# Side-chain swaps in a minibinder against corrinoid adenosyltransferase

The target was corrinoid adenosyltransferase from Leptospiraceae.

Target sequence: MKIYTKTGDSGETSLFGGGRVQKNDKRVTAYGEIDELNSFVGALLANLGDKSGTPHYGAMVEIRHLLEALQNRLFDLGAELAVGDQKFLAKLARRIAEPDIAALEAAIDRMQAHLKPLTNFILPGGSPAAAHAHICRSVSRRAERAMIAAAVQEPLLLSFINRLSDYFFVLARYLNHLNGVAEPEWEK

Starting binder: MEKPQTEEEFEKEYKAKAKEFKKEYKKTKDKKERKKIEKKHHKKFEKLYKRNGYDPEDLLNVSVLAI

All structures shown or described, and every gain, loss or tie, are computational estimates rather than measurements.

## Design 1: A66→L

Computed binding went up with A66→L, and this design replaced the start as the reference, the best so far and the basis for further swaps. In binder helix 3, alanine had only grazed target R94, while leucine also grazed D100. Such marginal contacts did not explain the gain.

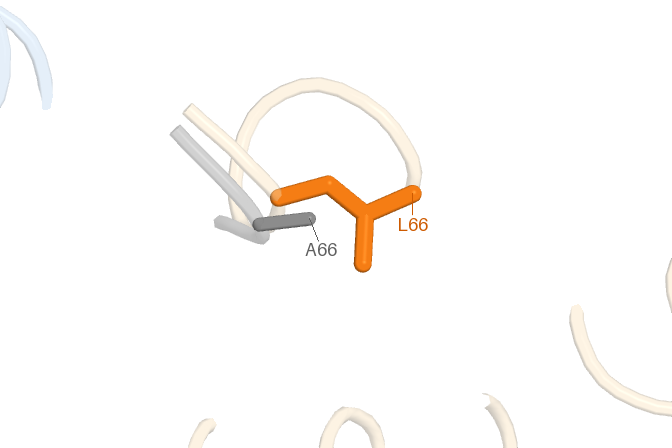
A66→L, with the old side chain gray and the new one orange; target residues, blue in close-ups, were too distant to draw. Here and below, any dashes link polar atoms that lie close in one sampled model; the description keeps to bonds found in a majority of the models.

## Design 2: E57→M

The loop swap E57→M was expected to hurt and was dropped. Methionine kept the backbone hydrogen bonds to target R110 and H114 but lost glutamate's salt bridge with R110, the probable cost of a neutral side chain.

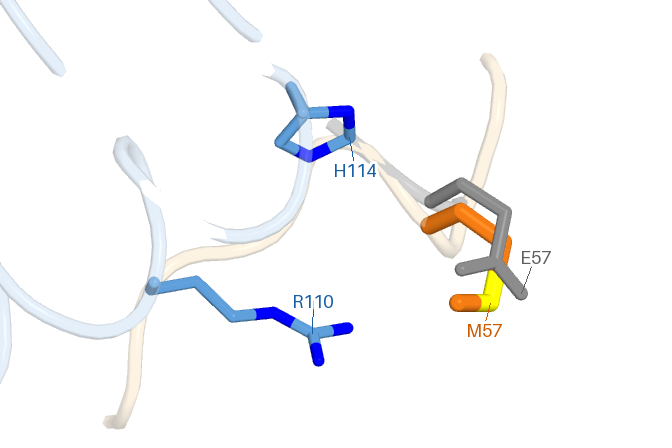
E57→M beside target R110 and H114.

## Design 3: V64→M

With V64→M in helix 3, the design was less likely to bind, by the model, so valine stayed. It had rested against target L66, A106 and A107. Methionine left A106 and reached E62 and A103, suggesting that a compact fit mattered more here than reach.

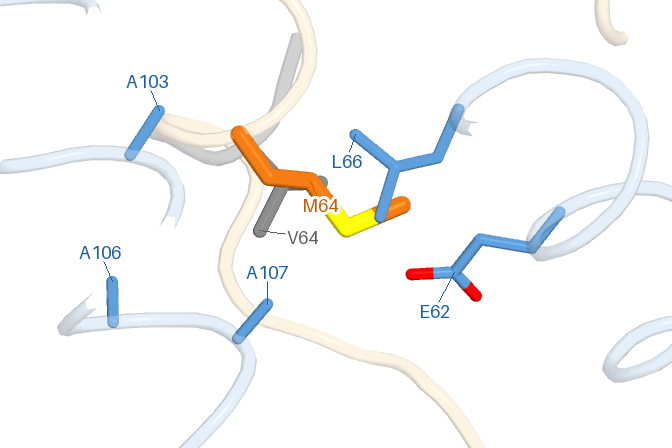
V64→M among target E62, L66, A103, A106 and A107.

## Design 4: Y54→F

Y54→F, in the binder's loop, was computed to be unfavorable and was not kept. Both rings lay against target P55, Y57 and G58, so the local contacts did not reveal why the hydroxyl mattered. Elsewhere, binder I67 lost touch with target L66.

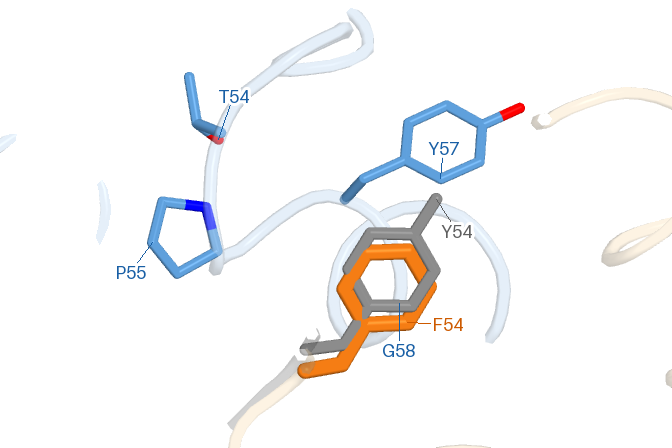
Y54→F beside target T54, P55, Y57 and G58.

## Design 5: A18→V and I67→L

Together, A18→V and I67→L were expected to help, and both entered the reference. In helix 1, valine reached target H65, where alanine had made no lasting contact. At the binder's C-terminus, leucine gave up target L66 but added A69, L70, A103 and a backbone hydrogen bond to R73. Better hydrophobic packing at either site could have been responsible.

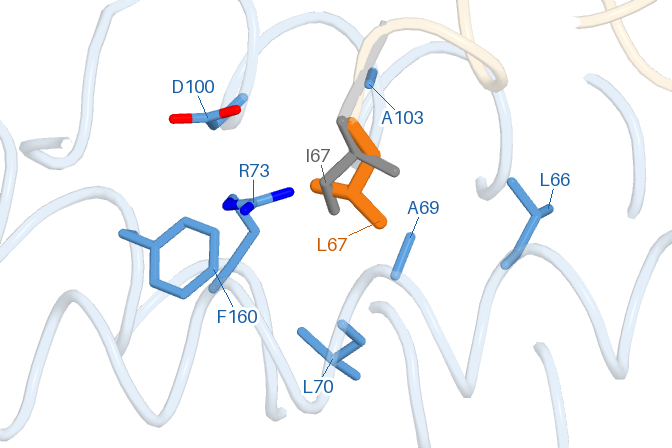
I67→L among target L66, A69, L70, R73, D100, A103 and F160.

## Design 6: E7→R, E57→L and L60→A

Computed binding fell sharply with E7→R, E57→L and L60→A, leaving the reference unchanged. In helix 1, arginine traded hydrogen bonds with target S52 and G53 for one with Y57 and a salt bridge with D50. In the loop, binder L57 lost both links to target R110, and binder A60 no longer packed against target E62. The new charge pair apparently could not offset these losses.

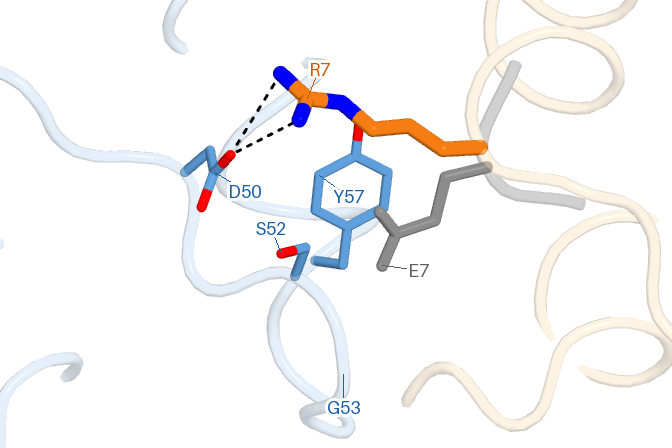
E7→R near target D50, S52, G53 and Y57.

## Design 7: E7→P, E8→K and N61→D

The swaps E7→P, E8→K and N61→D were computed to be roughly neutral and were not adopted. Proline still touched target S52 and Y57 without glutamate's hydrogen bonds, suggesting that those bonds were dispensable. Binder position 8 remained out of contact, and loop position 61 still only skimmed target A106 and R110.

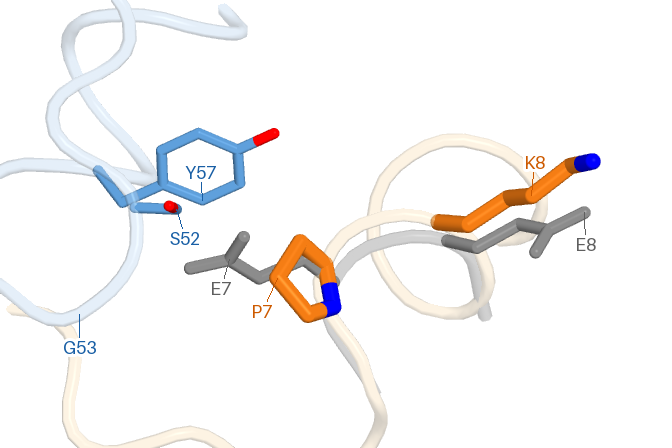
E7→P and E8→K with target S52, G53 and Y57.

## Design 8: F10→L

F10→L alone made the design much less likely to bind, by the model, and was discarded. From helix 1, phenylalanine had covered target Y57, G58 and V61, whereas leucine reached only Y57. Binder E11 and Y54 also lost some packing. A broad, flat ring probably suited the surface that glycine, lacking a side chain, left open.

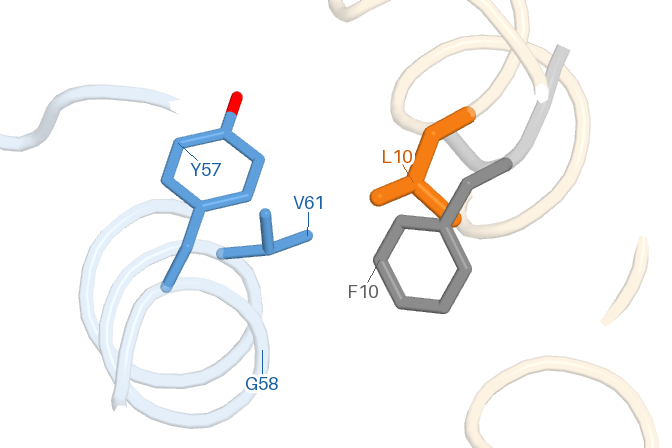
F10→L facing target Y57, G58 and V61.

## Design 9: Y14→N, Y54→F and L59→F

Combining Y14→N, Y54→F and L59→F was expected to hurt badly, so the reference stood. In helix 1, Y14 had spanned target V61, E62 and H65, but the small, polar asparagine hardly reached that patch. Binder F54 kept its neighbors, and F59 added contact with target E62. Losing the ring at 14 was a plausible cause, although Y54→F had already been unfavorable alone.

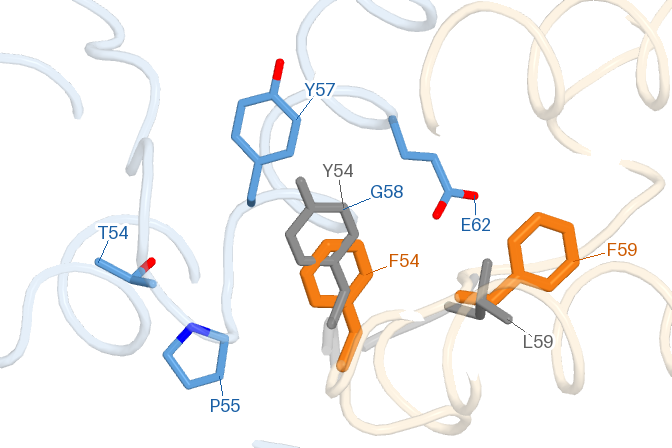
Y54→F and L59→F with target T54, P55, Y57, G58 and E62.

## Design 10: F10→Y and L59→A

Computed binding went down with F10→Y and L59→A, and neither was retained. Tyrosine still covered target Y57, G58 and V61, and alanine preserved the loop's backbone hydrogen bond to target R110. Burying a hydroxyl may have carried a cost, but the contacts gave no clear explanation.

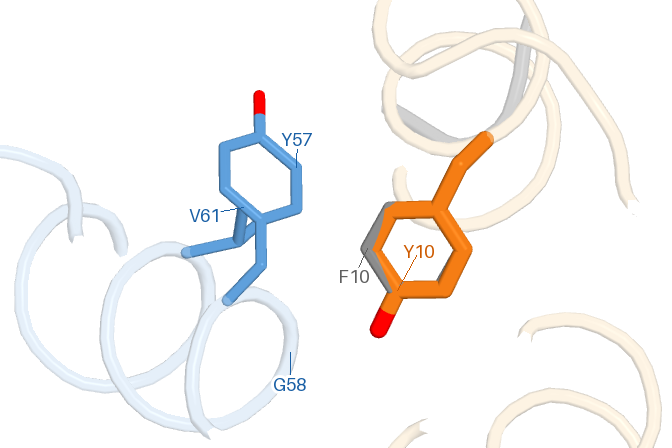
F10→Y against target Y57, G58 and V61.

## Design 11: F10→Y, Y14→W and Y54→W

The model rated F10→Y, Y14→W and Y54→W unfavorable together, and the reference held. Binder positions 10 and 54 kept their partners, but W14 and V18 both lost target H65. The backbone hydrogen bond between binder D55 and target P55 also disappeared. The bulkier side chains may have disturbed the surrounding fit.

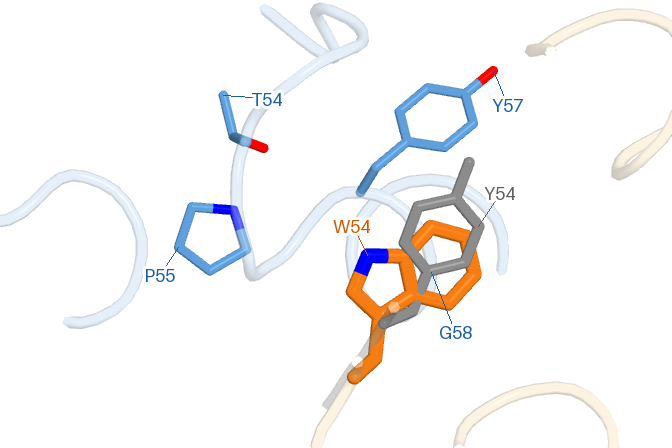
Y54→W beside target T54, P55, Y57 and G58.

## Design 12: E11→S, Y54→L and L66→I

E11→S, Y54→L and L66→I were computed to be strongly unfavorable and were set aside. In helix 1, serine lost glutamate's hydrogen bond and packing with target Y57. Binder L54 lost target P55 and G58, and neighboring D55 lost its backbone bond to P55. Binder I66 stayed peripheral, so the damage probably centered on the first two swaps.

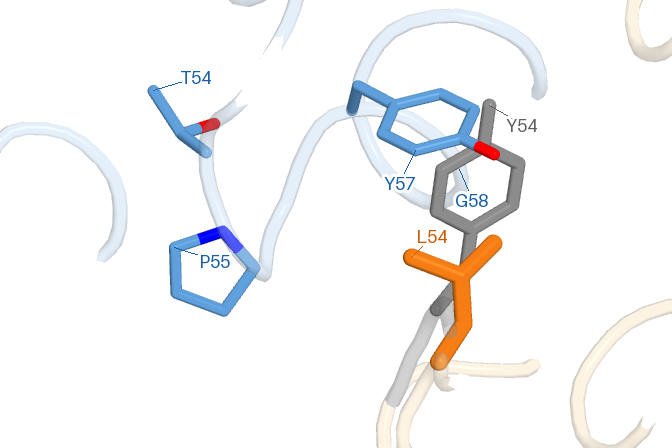
Y54→L near target T54, P55, Y57 and G58.

## Design 13: K27→A and H41→Y

Computed binding hardly moved with K27→A and H41→Y, and the reference was kept. These positions, in helices 1 and 2 respectively, made no persistent target contact before or after, consistent with the neutral result.

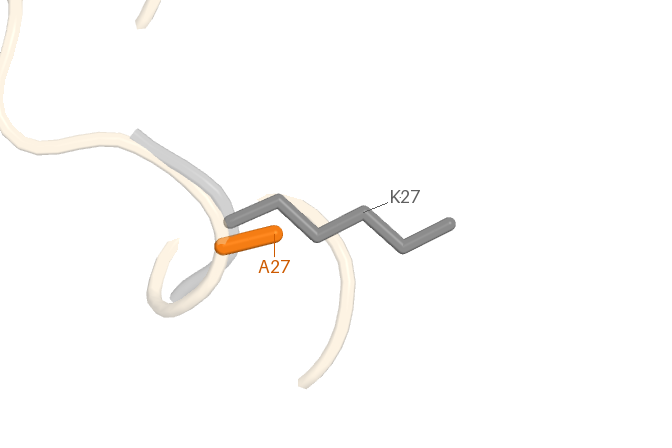
K27→A, with no target residue near enough to draw.

## Design 14: L60→A and L67→F

The pair L60→A and L67→F was expected to hurt and went no further. Alanine again gave up packing against target E62. Phenylalanine reached target F160 but lost the backbone hydrogen bond to R73, while the binder loop's bonds to target R110 rearranged. Either swap could have been at fault.

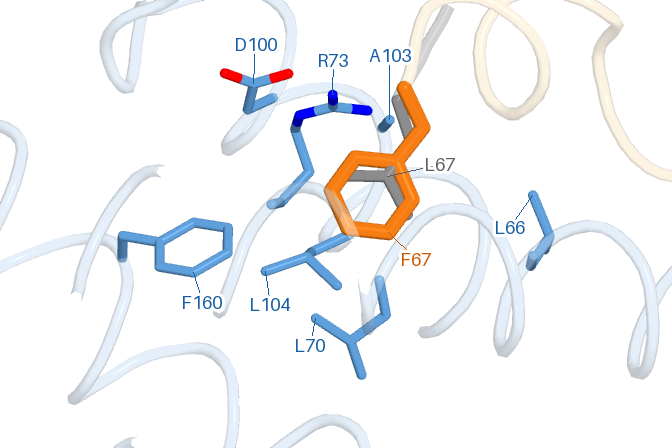
L67→F among target L66, L70, R73, D100, A103, L104 and F160.

## Design 15: D58→E, N61→D and S63→K

With D58→E, N61→D and S63→K, the design was more likely to bind, by the model, and became the reference. The longer glutamate kept the loop's hydrogen bond to target H56 and added packing against it, though a backbone bond to Y174 was lost. Binder D61 and, in helix 3, K63 settled against target A106, which their predecessors had only brushed. Closer packing may have helped, but no swap was tested alone.

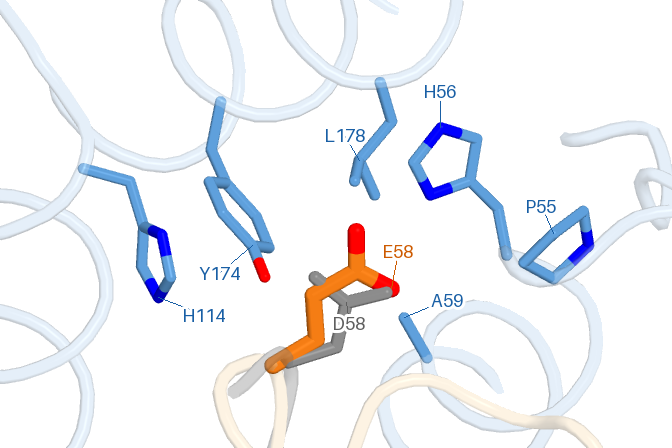
D58→E with target P55, H56, A59, H114, Y174 and L178.

## Design 16: E7→F, Y49→H and Y54→H

A steep drop in computed binding followed E7→F, Y49→H and Y54→H, and none was kept. Phenylalanine lost the hydrogen bonds to target S52 and G53. In helix 2, H49 bonded to target E62 instead of the G58 backbone, while binder H54 lost target P55. Binder F10 and E11 also shed contacts, suggesting that the whole patch had loosened.

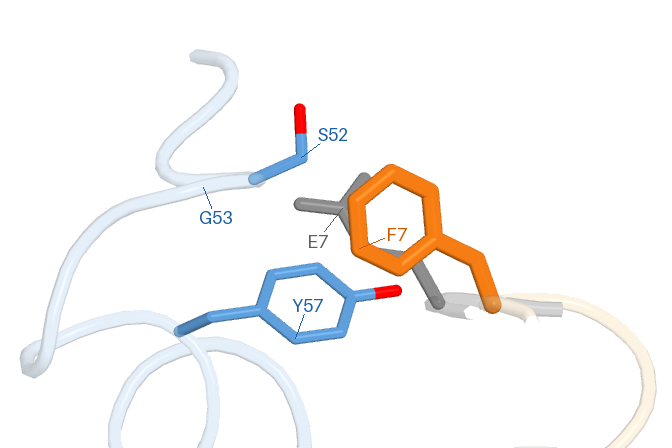
E7→F near target S52, G53 and Y57.

## Design 17: E7→D, E58→R and L65→F

By the model, E7→D, E58→R and L65→F left the design far less likely to bind, so the reference remained. The shorter aspartate lost its bond to target G53, and F65 in helix 3 leaned on target H65. Arginine abandoned target H56 and A59 for H114, H177 and L178. That charge reversal was a plausible, though unisolated, cause.

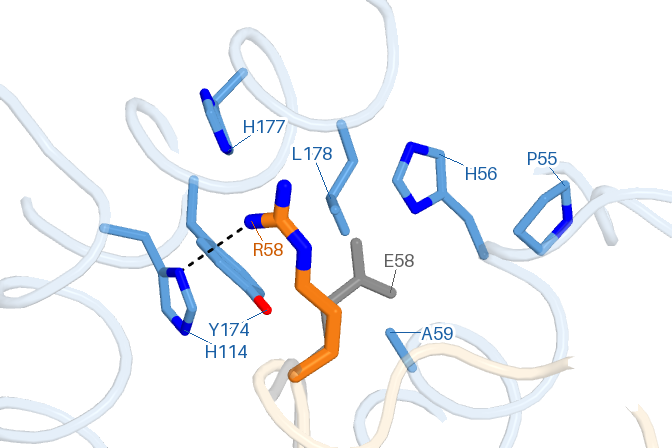
E58→R with target H56, A59, H114, H177 and L178 among the residues drawn.

## The resulting binder

Design 15 was the best overall, with computed binding far above the start. It carried A18→V, D58→E, N61→D, S63→K, A66→L and I67→L.

Final binder: MEKPQTEEEFEKEYKAKVKEFKKEYKKTKDKKERKKIEKKHHKKFEKLYKRNGYDPEELLDVKVLLL

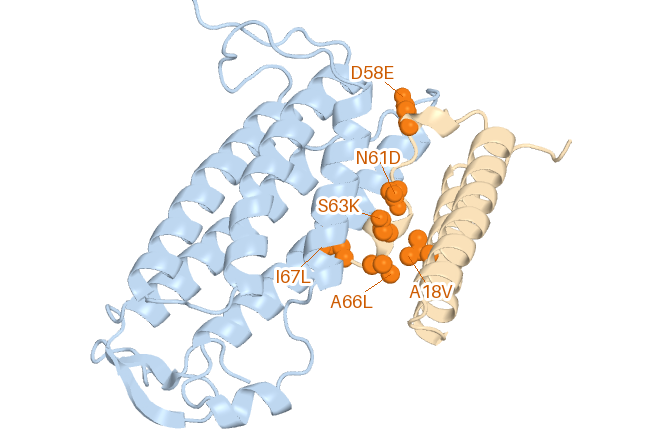
The final complex, with the target pale blue, the binder pale orange and the changed side chains as orange spheres.

## What the predictions favored

The predictions favored aromatic cover over the target stretch from P55 to H65, supplied by binder F10, Y14, Y49 and Y54, with E11 hydrogen bonding to target Y57. Single swaps supported phenylalanine at 10 and tyrosine at 54 most directly.

Toward the binder's C-terminus, they favored aliphatic side chains: compact V64 against target L66, A106 and A107, and leucine at binder position 66. Binder V18, L60 and L67 were supported only by combined swaps.

In the loop, the preferred designs had acidic residues at 57 and 58, near target R110 and H56 respectively, and backbone hydrogen bonds to target E62, R110 and H114. Binder D61 and K63, both against target A106, were favored as a group with E58.

The changes to avoid were losing the ring at 10, removing the hydroxyl at 54, and methionine at 57 or 64. Combinations that shrank 14 or 60, enlarged the aromatics or reversed the charge at 58 were also predicted to weaken binding, even when they created new contacts.